The target is an Activator of Hsp90 ATPase homologue 1/2-like C-terminal domain-containing protein from Marisediminicola.

Target sequence: MNELQFERDYDLPRGIVWAALVDPVLVSGWLGEADIEPVAGGRYRLDWLGSPHFPGTDGTIGAILEPEHLTIASERHGTFDFRLDELDGGSRGTSTRLRLTVTAVIDTPFAGRVRETWLAALEQLAELLRGHPVDWARYPVPVSRSRPEQGRG

Starting minibinder sequence: MKYFIKDGKLYIIFDGKVLEAIVIEEIYEGNRLIYLIILVKLPYEDQKVNDRPYTTAILYLDQ

Modelled complex:
């Protein structure tokens, strides 16, 4: 049984970050194609777009308290526990600290790969929240990292 | 991100290129439209590599 923990700050209010966790269209912009019934006991199914070595997740929502707490339980991938804290300051008045805990049985050789998968996904979430189109052909390299807006040859 | 509407279609300007966009959702706060969830066709010629002709983006309307 492994527990992986991640913390990222996003420069947007919790309402927008929360939408990126529960709206399937937004989820497909950073994590995968999703089928979500956003209520306790509802479905959270996910076909991962950036991680072809991950089988699809067939999850069930445990806790759901908009806009601050979402848990998803699955037999194959374990439990994802998302918590959003409001921070002062940001481009729209407030910003968000996202904490993710992934609790799963992970064979030791694959633990690093699982961690890298989530780090890349959380970086793509930052790009989505900046309003940038996600480029799955270049994944996990962000399209606009250190790049000015200008034409592509 | 800049955008314009022509002949009832949404276009965004990203990375110096005009990209066709499809509005999927309109997000309101009260009666005020604050952002759109859109699908954008990236200008890469090999879009079949990722099996998706469009990708998701957020268009903020109050920027």
């Amino acid at each position: 049984m492994n527990e992986l923990q991640f913390e990222r700050d996003y420069d947007l209010p919790r309402g927008i970050v929360w939408a990126a966790l529960v709206d399937p269209v937004l989820v497909s912009g950073w994590l995968g194609e999703a089928d979500i019934e956003p209520v306790a006991g509802g479905r959270y199914r996910l076909d991962w777009l950036g991680s072809p070595h991950f089988p699809g997740t067939d999850g069930t929502i445990g806790a759901i308290l908009e806009p601050e707490h979402l848990t998803i339980a699955s037999e194959r991938h374990g439990t994802f526990d998302f918590r959003l804290d409001e921070l002062d300051g940001g481009s729209r008045g407030t910003s968000t600290r996202l904490r993710l805990t992934v609790t799963a049985v992970i064979d030791t050789p694959f633990a690093g790969r699982v961690r890298e998968t989530w780090l890349a996904a959380l970086e793509q979430l930052a790009e989505l929240l900046r309003g940038h189109p996600v480029d799955w052909a270049r994944y996990p390299v962000p399209v606009s990292r250190s790049r000015p807006e200008q034409g592509r040859g | 991100m800049k955008y314009f509407i022509k002949d009832g279609k949404l276009y965004i300007i990203f990375d110096g290129k005009v990209l066709e966009a499809i509005v999927i959702e309109e997000i309101y706060e009260g009666n005020r439209l604050i952002y759109l969830i859109i699908l954008v066709k990236l200008p890469y010629e090999d879009q079949k590599v990722n099996d998706r002709p469009y990708t998701t983006a957020i268009l903020y309307l109050d920027q």

All structures here are predicted, and each change's effect is inferred from the computed interface rather than measured.

## Methionine at 37

What does I37M do to the starting binder? It underperforms in silico. Binder Ile37 rests against target Val25 and Leu26, and methionine keeps both contacts while also reaching Asp23. Its longer, more flexible chain may fit this hydrophobic patch less neatly.

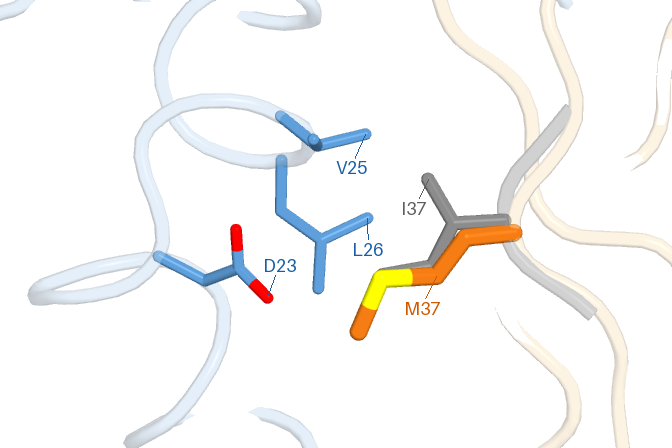
I37M beside target Asp23, Val25 and Leu26, with the old side chain gray, the new one orange and target residues blue. Throughout, dashed lines are the polar contacts of just the one model drawn; the text counts only contacts that most of the models share.

## Positions 24 and 58

How do I24Q and I58L fare together? The variant underperforms the baseline in silico. Binder residue 24 still touches target Val25, and residue 58 still meets target Leu26, Leu128 and Leu129. Added polarity or altered branching could be responsible, but the contacts do not settle it.

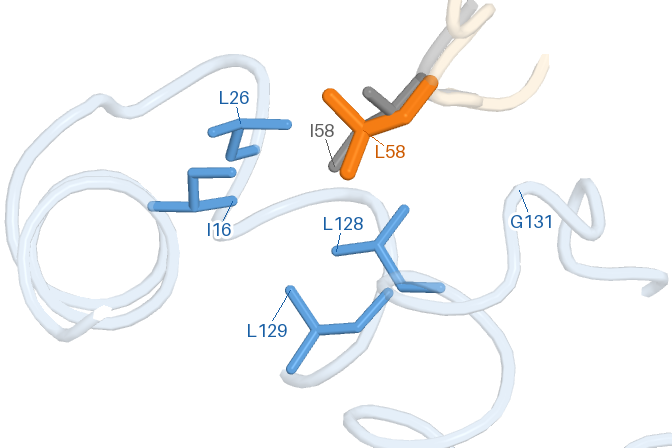
I58L among target Ile16, Leu26, Leu128, Leu129 and Gly131.

## Valine at 37

What happens with I37V? The computed result is about level, and the baseline stays. Valine keeps the contacts with target Val25 and Leu26. It shares isoleucine's branching near the backbone, which methionine lacks, so compact shape may matter more than reach.

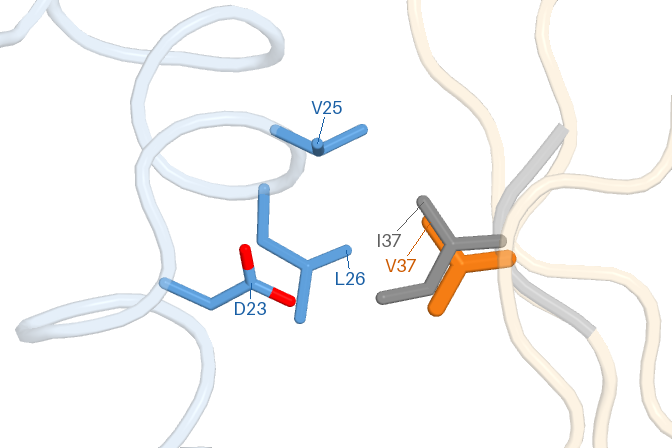
I37V beside target Asp23, Val25 and Leu26.

## Positions 14, 39 and 49

What comes of combining F14W, L39K and V49R? This variant outperforms in silico and becomes the baseline. Where valine had no steady contact, binder Arg49 forms a salt bridge with target Asp135 and touches Ala137. Neighboring Asn50 gains hydrogen bonds to target Asp135 and the Trp136 backbone.

Binder Trp14 keeps phenylalanine's contacts with target His132 and Pro133 but loses Val143, while Lys39 only grazes target Val25 and Ser28. The new polar contacts are a plausible source of the gain, though no change is tested alone.

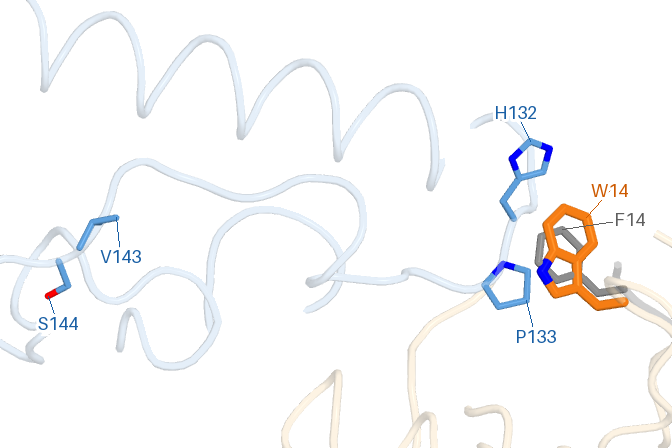
F14W near target His132, Pro133, Val143 and Ser144.

## Positions 37, 56 and 60

How does the binder respond to I37W, T56E and Y60M? It underperforms heavily in silico, and no reliable binding arrangement emerges. In the baseline, Ile37 covers target Val25 and Leu26, Thr56 pairs backbones with target Val134, and Tyr60 lies against target Leu12, Ile16, Arg92, Leu129 and Gly131. Extra bulk, a new charge or the missing ring could each disrupt this face.

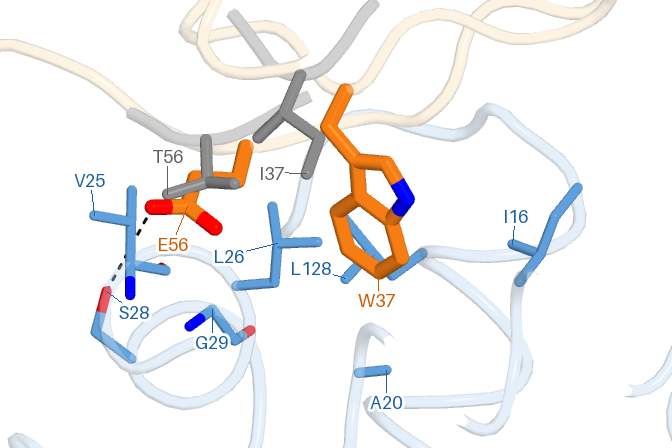
T56E and I37W near target Ile16, Val25, Leu26, Gly29 and Leu128.

## Valine at 37 on the current baseline

What does I37V do alongside Trp14, Lys39 and Arg49? It again roughly ties in silico and is not kept. Target Val25 and Leu26 remain covered, while binder Tyr60 loses its contact with target Ile16 at no evident cost.

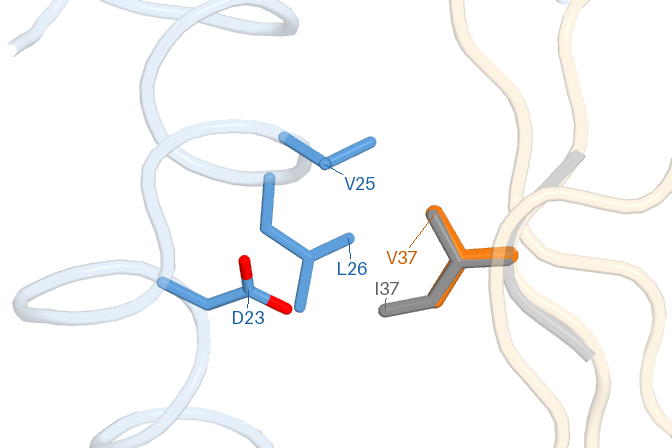
I37V next to target Asp23, Val25 and Leu26.

## Arginine at 14

What is the effect of W14R? In silico, it underperforms. Arginine still touches target Pro133 but loses His132, and binder Thr56 trades its backbone bond with target Val134 for one to Val25. A broad aromatic ring probably supports this target loop better than a flexible, charged chain.

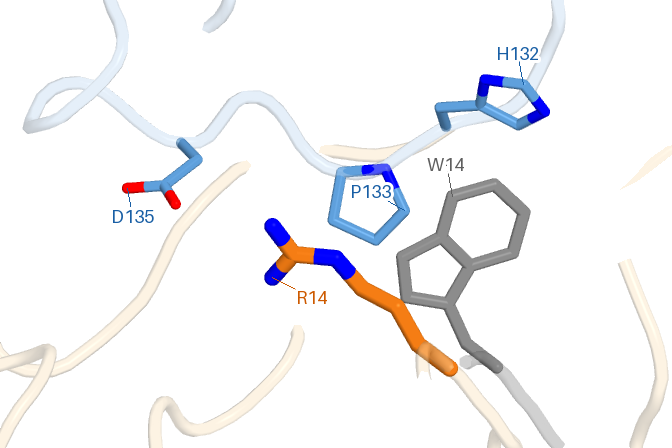
W14R near target His132, Pro133 and Asp135.

## The chain ends

Where do M1E and D62E lead? The pair underperforms in silico. Binder residue 1 leaves target Pro133, and residue 62 loses its salt bridge with target Arg92 despite keeping its charge. Binder Thr56 also loses its backbone bond to target Val134. Either change could be responsible.

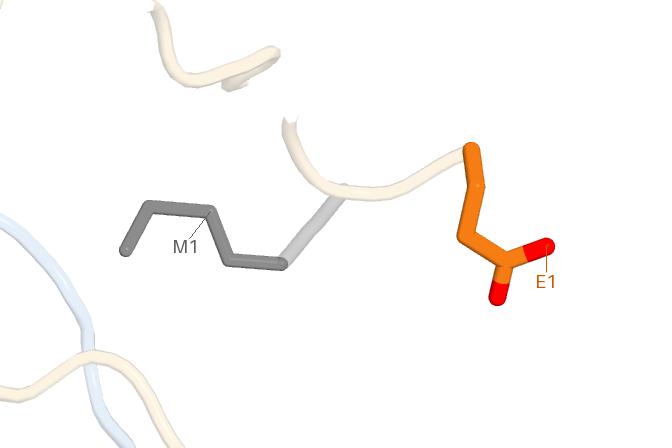
M1E, with the old binder laid onto the new pose and no target residue close enough to draw.

## Positions 39, 50 and 58

What about K39E, N50H and I58L? Together they underperform by a wide margin in silico. Glu39 makes no steady contact, and Leu58 loses target Leu26 and Leu128. His50 picks up target Trp136, Tyr139 and Val141, but both it and binder Arg49 lose their bonds to target Asp135. The new contacts apparently cannot offset these losses.

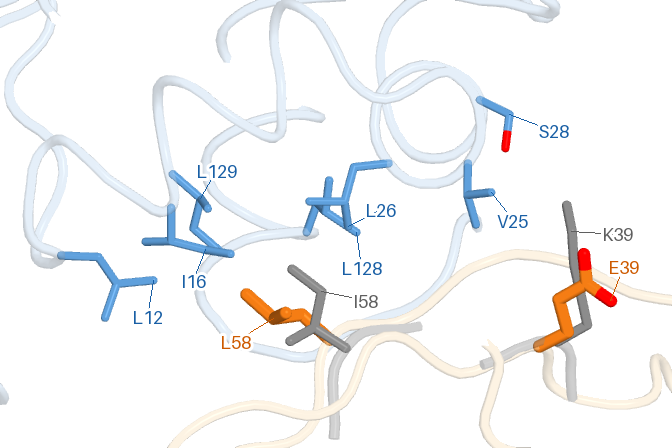
I58L and K39E near target Ile16, Val25, Leu26, Ser28, Leu128 and Leu129.

## Glutamine at 50

How does N50Q compare? It outperforms in silico and is carried forward. Glutamine keeps the hydrogen bond to the target's Trp136 backbone and lies against Asp135, where asparagine made a hydrogen bond. The extra methylene may let this helix residue sit more snugly on the target loop.

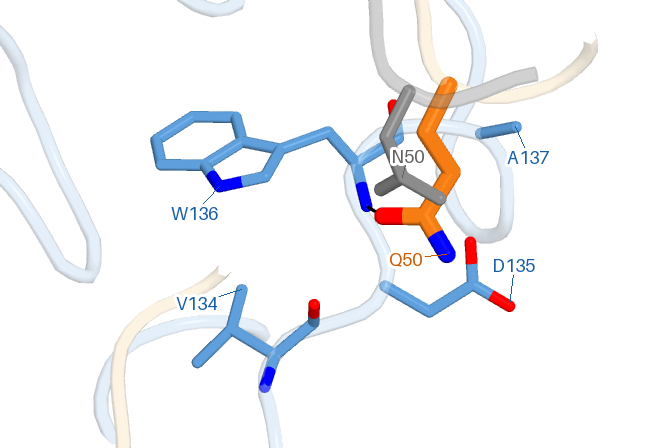
N50Q beside target Val134, Asp135, Trp136 and Ala137.

## Positions 25 and 43

What follows from E25K with P43T? The variant outperforms in silico, so both changes join the baseline. Binder Glu25 sat near the like-charged target Asp23, and lysine turns that pairing into a salt bridge. Residue 43 has no steady target contact before or after. Charge reversal is the likelier explanation, though threonine could act indirectly.

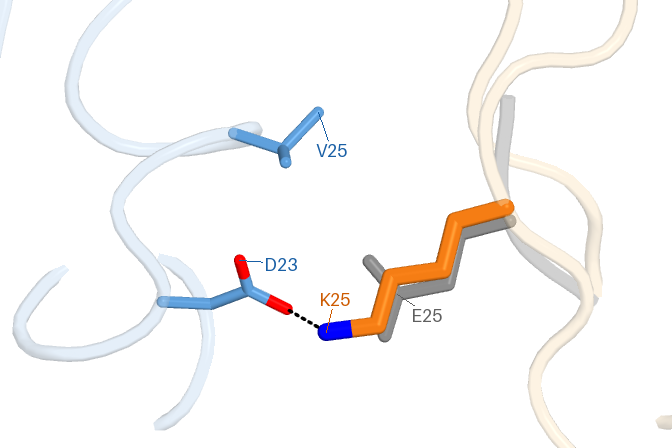
E25K beside target Asp23 and Val25.

## Serine at 50

What does Q50S bring? It underperforms sharply in silico. In this baseline, Gln50 both touches and hydrogen-bonds to target Asp135 and bonds to the Trp136 backbone. Serine holds none of these, probably because it is too short. The binder also loses Arg49's salt bridge to Asp135 and Thr56's backbone bond to target Val134.

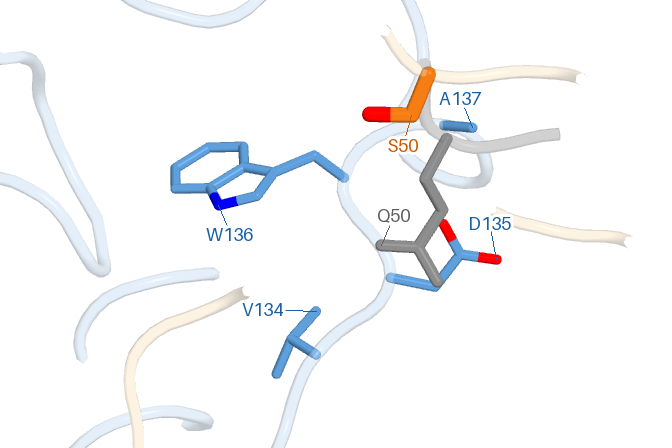
Q50S beside target Val134, Asp135, Trp136 and Ala137.

## Positions 1 and 37

How do M1R and I37V perform? In silico they are on a par with the baseline, which stands. Val37 still covers target Val25 and Leu26. Arg1 gives up methionine's contact with target Pro133, suggesting that this contact is dispensable.

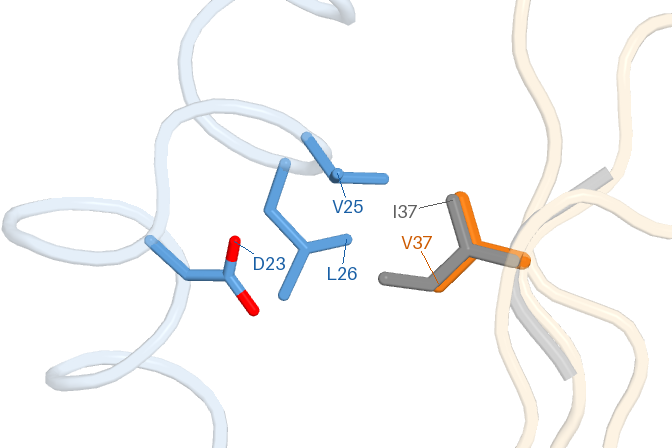
I37V near target Asp23, Val25 and Leu26.

## Positions 55, 57 and 60

What results from T55I, A57R and Y60N? The variant underperforms severely in silico and docks differently. Ile55 loses threonine's contacts with target Pro133 and Val134, including a hydrogen bond. Arg57 meets target Glu127 and His132 rather than Pro133, and Asn60 gains hydrogen bonds but leaves target Leu12 and Leu129. This binder strand may need small residues beside the proline and a large one at 60, though the effects cannot be separated.

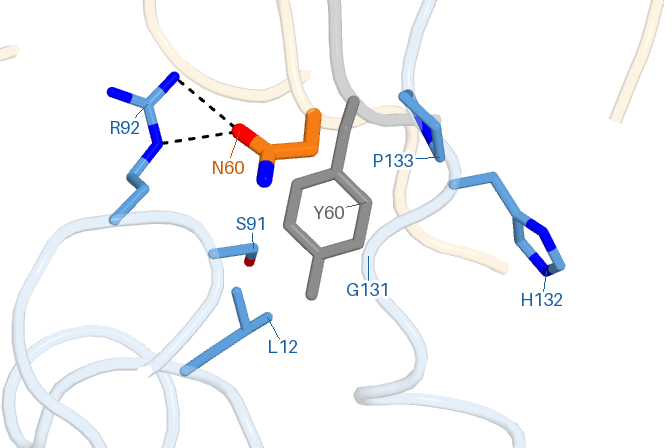
Y60N near target Leu12, Arg92, Gly131, His132 and Pro133, with the old binder laid onto the new pose.

## Methionine at 50

What difference does Q50M make? Little in silico, so glutamine stays. Methionine lies against target Asp135 without either of glutamine's hydrogen bonds. Set beside asparagine and serine, this suggests that reach and packing matter more here than hydrogen bonding.

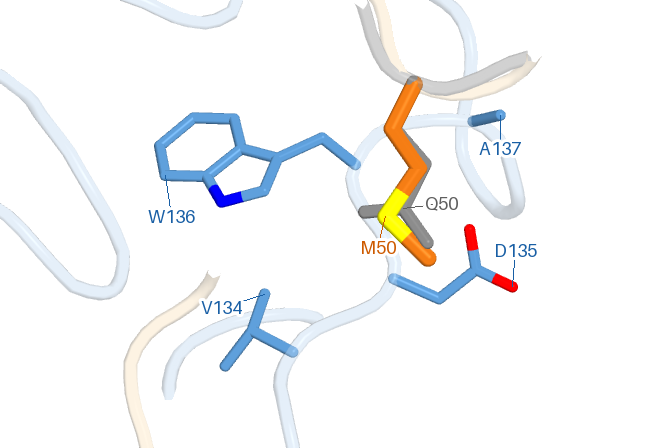
Q50M beside target Val134, Asp135, Trp136 and Ala137.

## Positions 1 and 24

How does M1L fare with I24S? The combination greatly underperforms in silico. Leu1 still touches target Pro133 and Ser24 still touches target Val25, while binder Val40 and Thr56 lose target Pro133 and Leu128, respectively. Serine offers less hydrophobic surface, but the contacts do not clearly explain so large a drop.

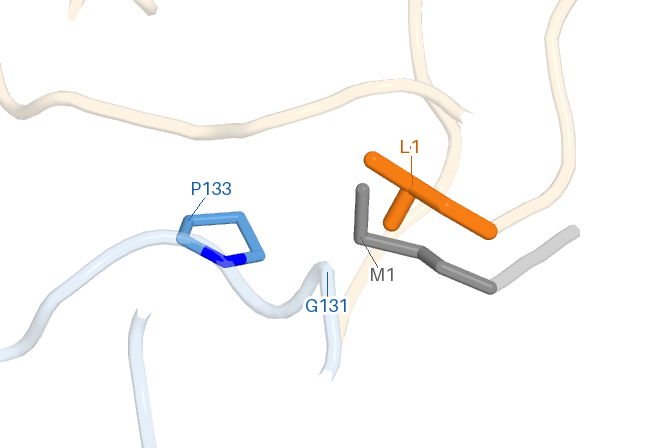
M1L near target Gly131 and Pro133.

## The resulting design

The best design carries F14W, E25K, L39K, P43T, V49R and N50Q. It far outperforms the start in silico, with a confidently predicted interface.

Final sequence: MKYFIKDGKLYIIWDGKVLEAIVIKEIYEGNRLIYLIIKVKLTYEDQKRQDRPYTTAILYLDQ

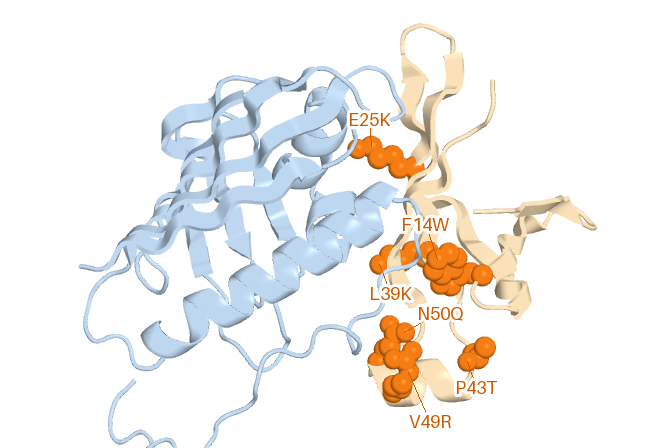
The final complex, with the target pale blue, the binder pale orange and changed side chains as orange spheres.

The predictions favor hydrophobic cover for the target's helical patch: isoleucine or valine at binder position 37 against Val25 and Leu26, Ile58 against Leu26, Leu128 and Leu129, and Tyr60 against Leu12 and Leu129. Along the target's His132 to Trp136 loop, they favor an aromatic residue at 14, the small Thr55, Thr56 and Ala57, and glutamine or methionine at 50. The best design also meets target Asp23 and Asp135 with positive charges, Lys25 and Arg49.

The modelled results argue against methionine at 37, arginine at 14 and serine at 50. Polar residues at 24, leucine at 58 and replacements at 55 to 57 or 60 also look unfavorable, although these appear only in combination with other changes.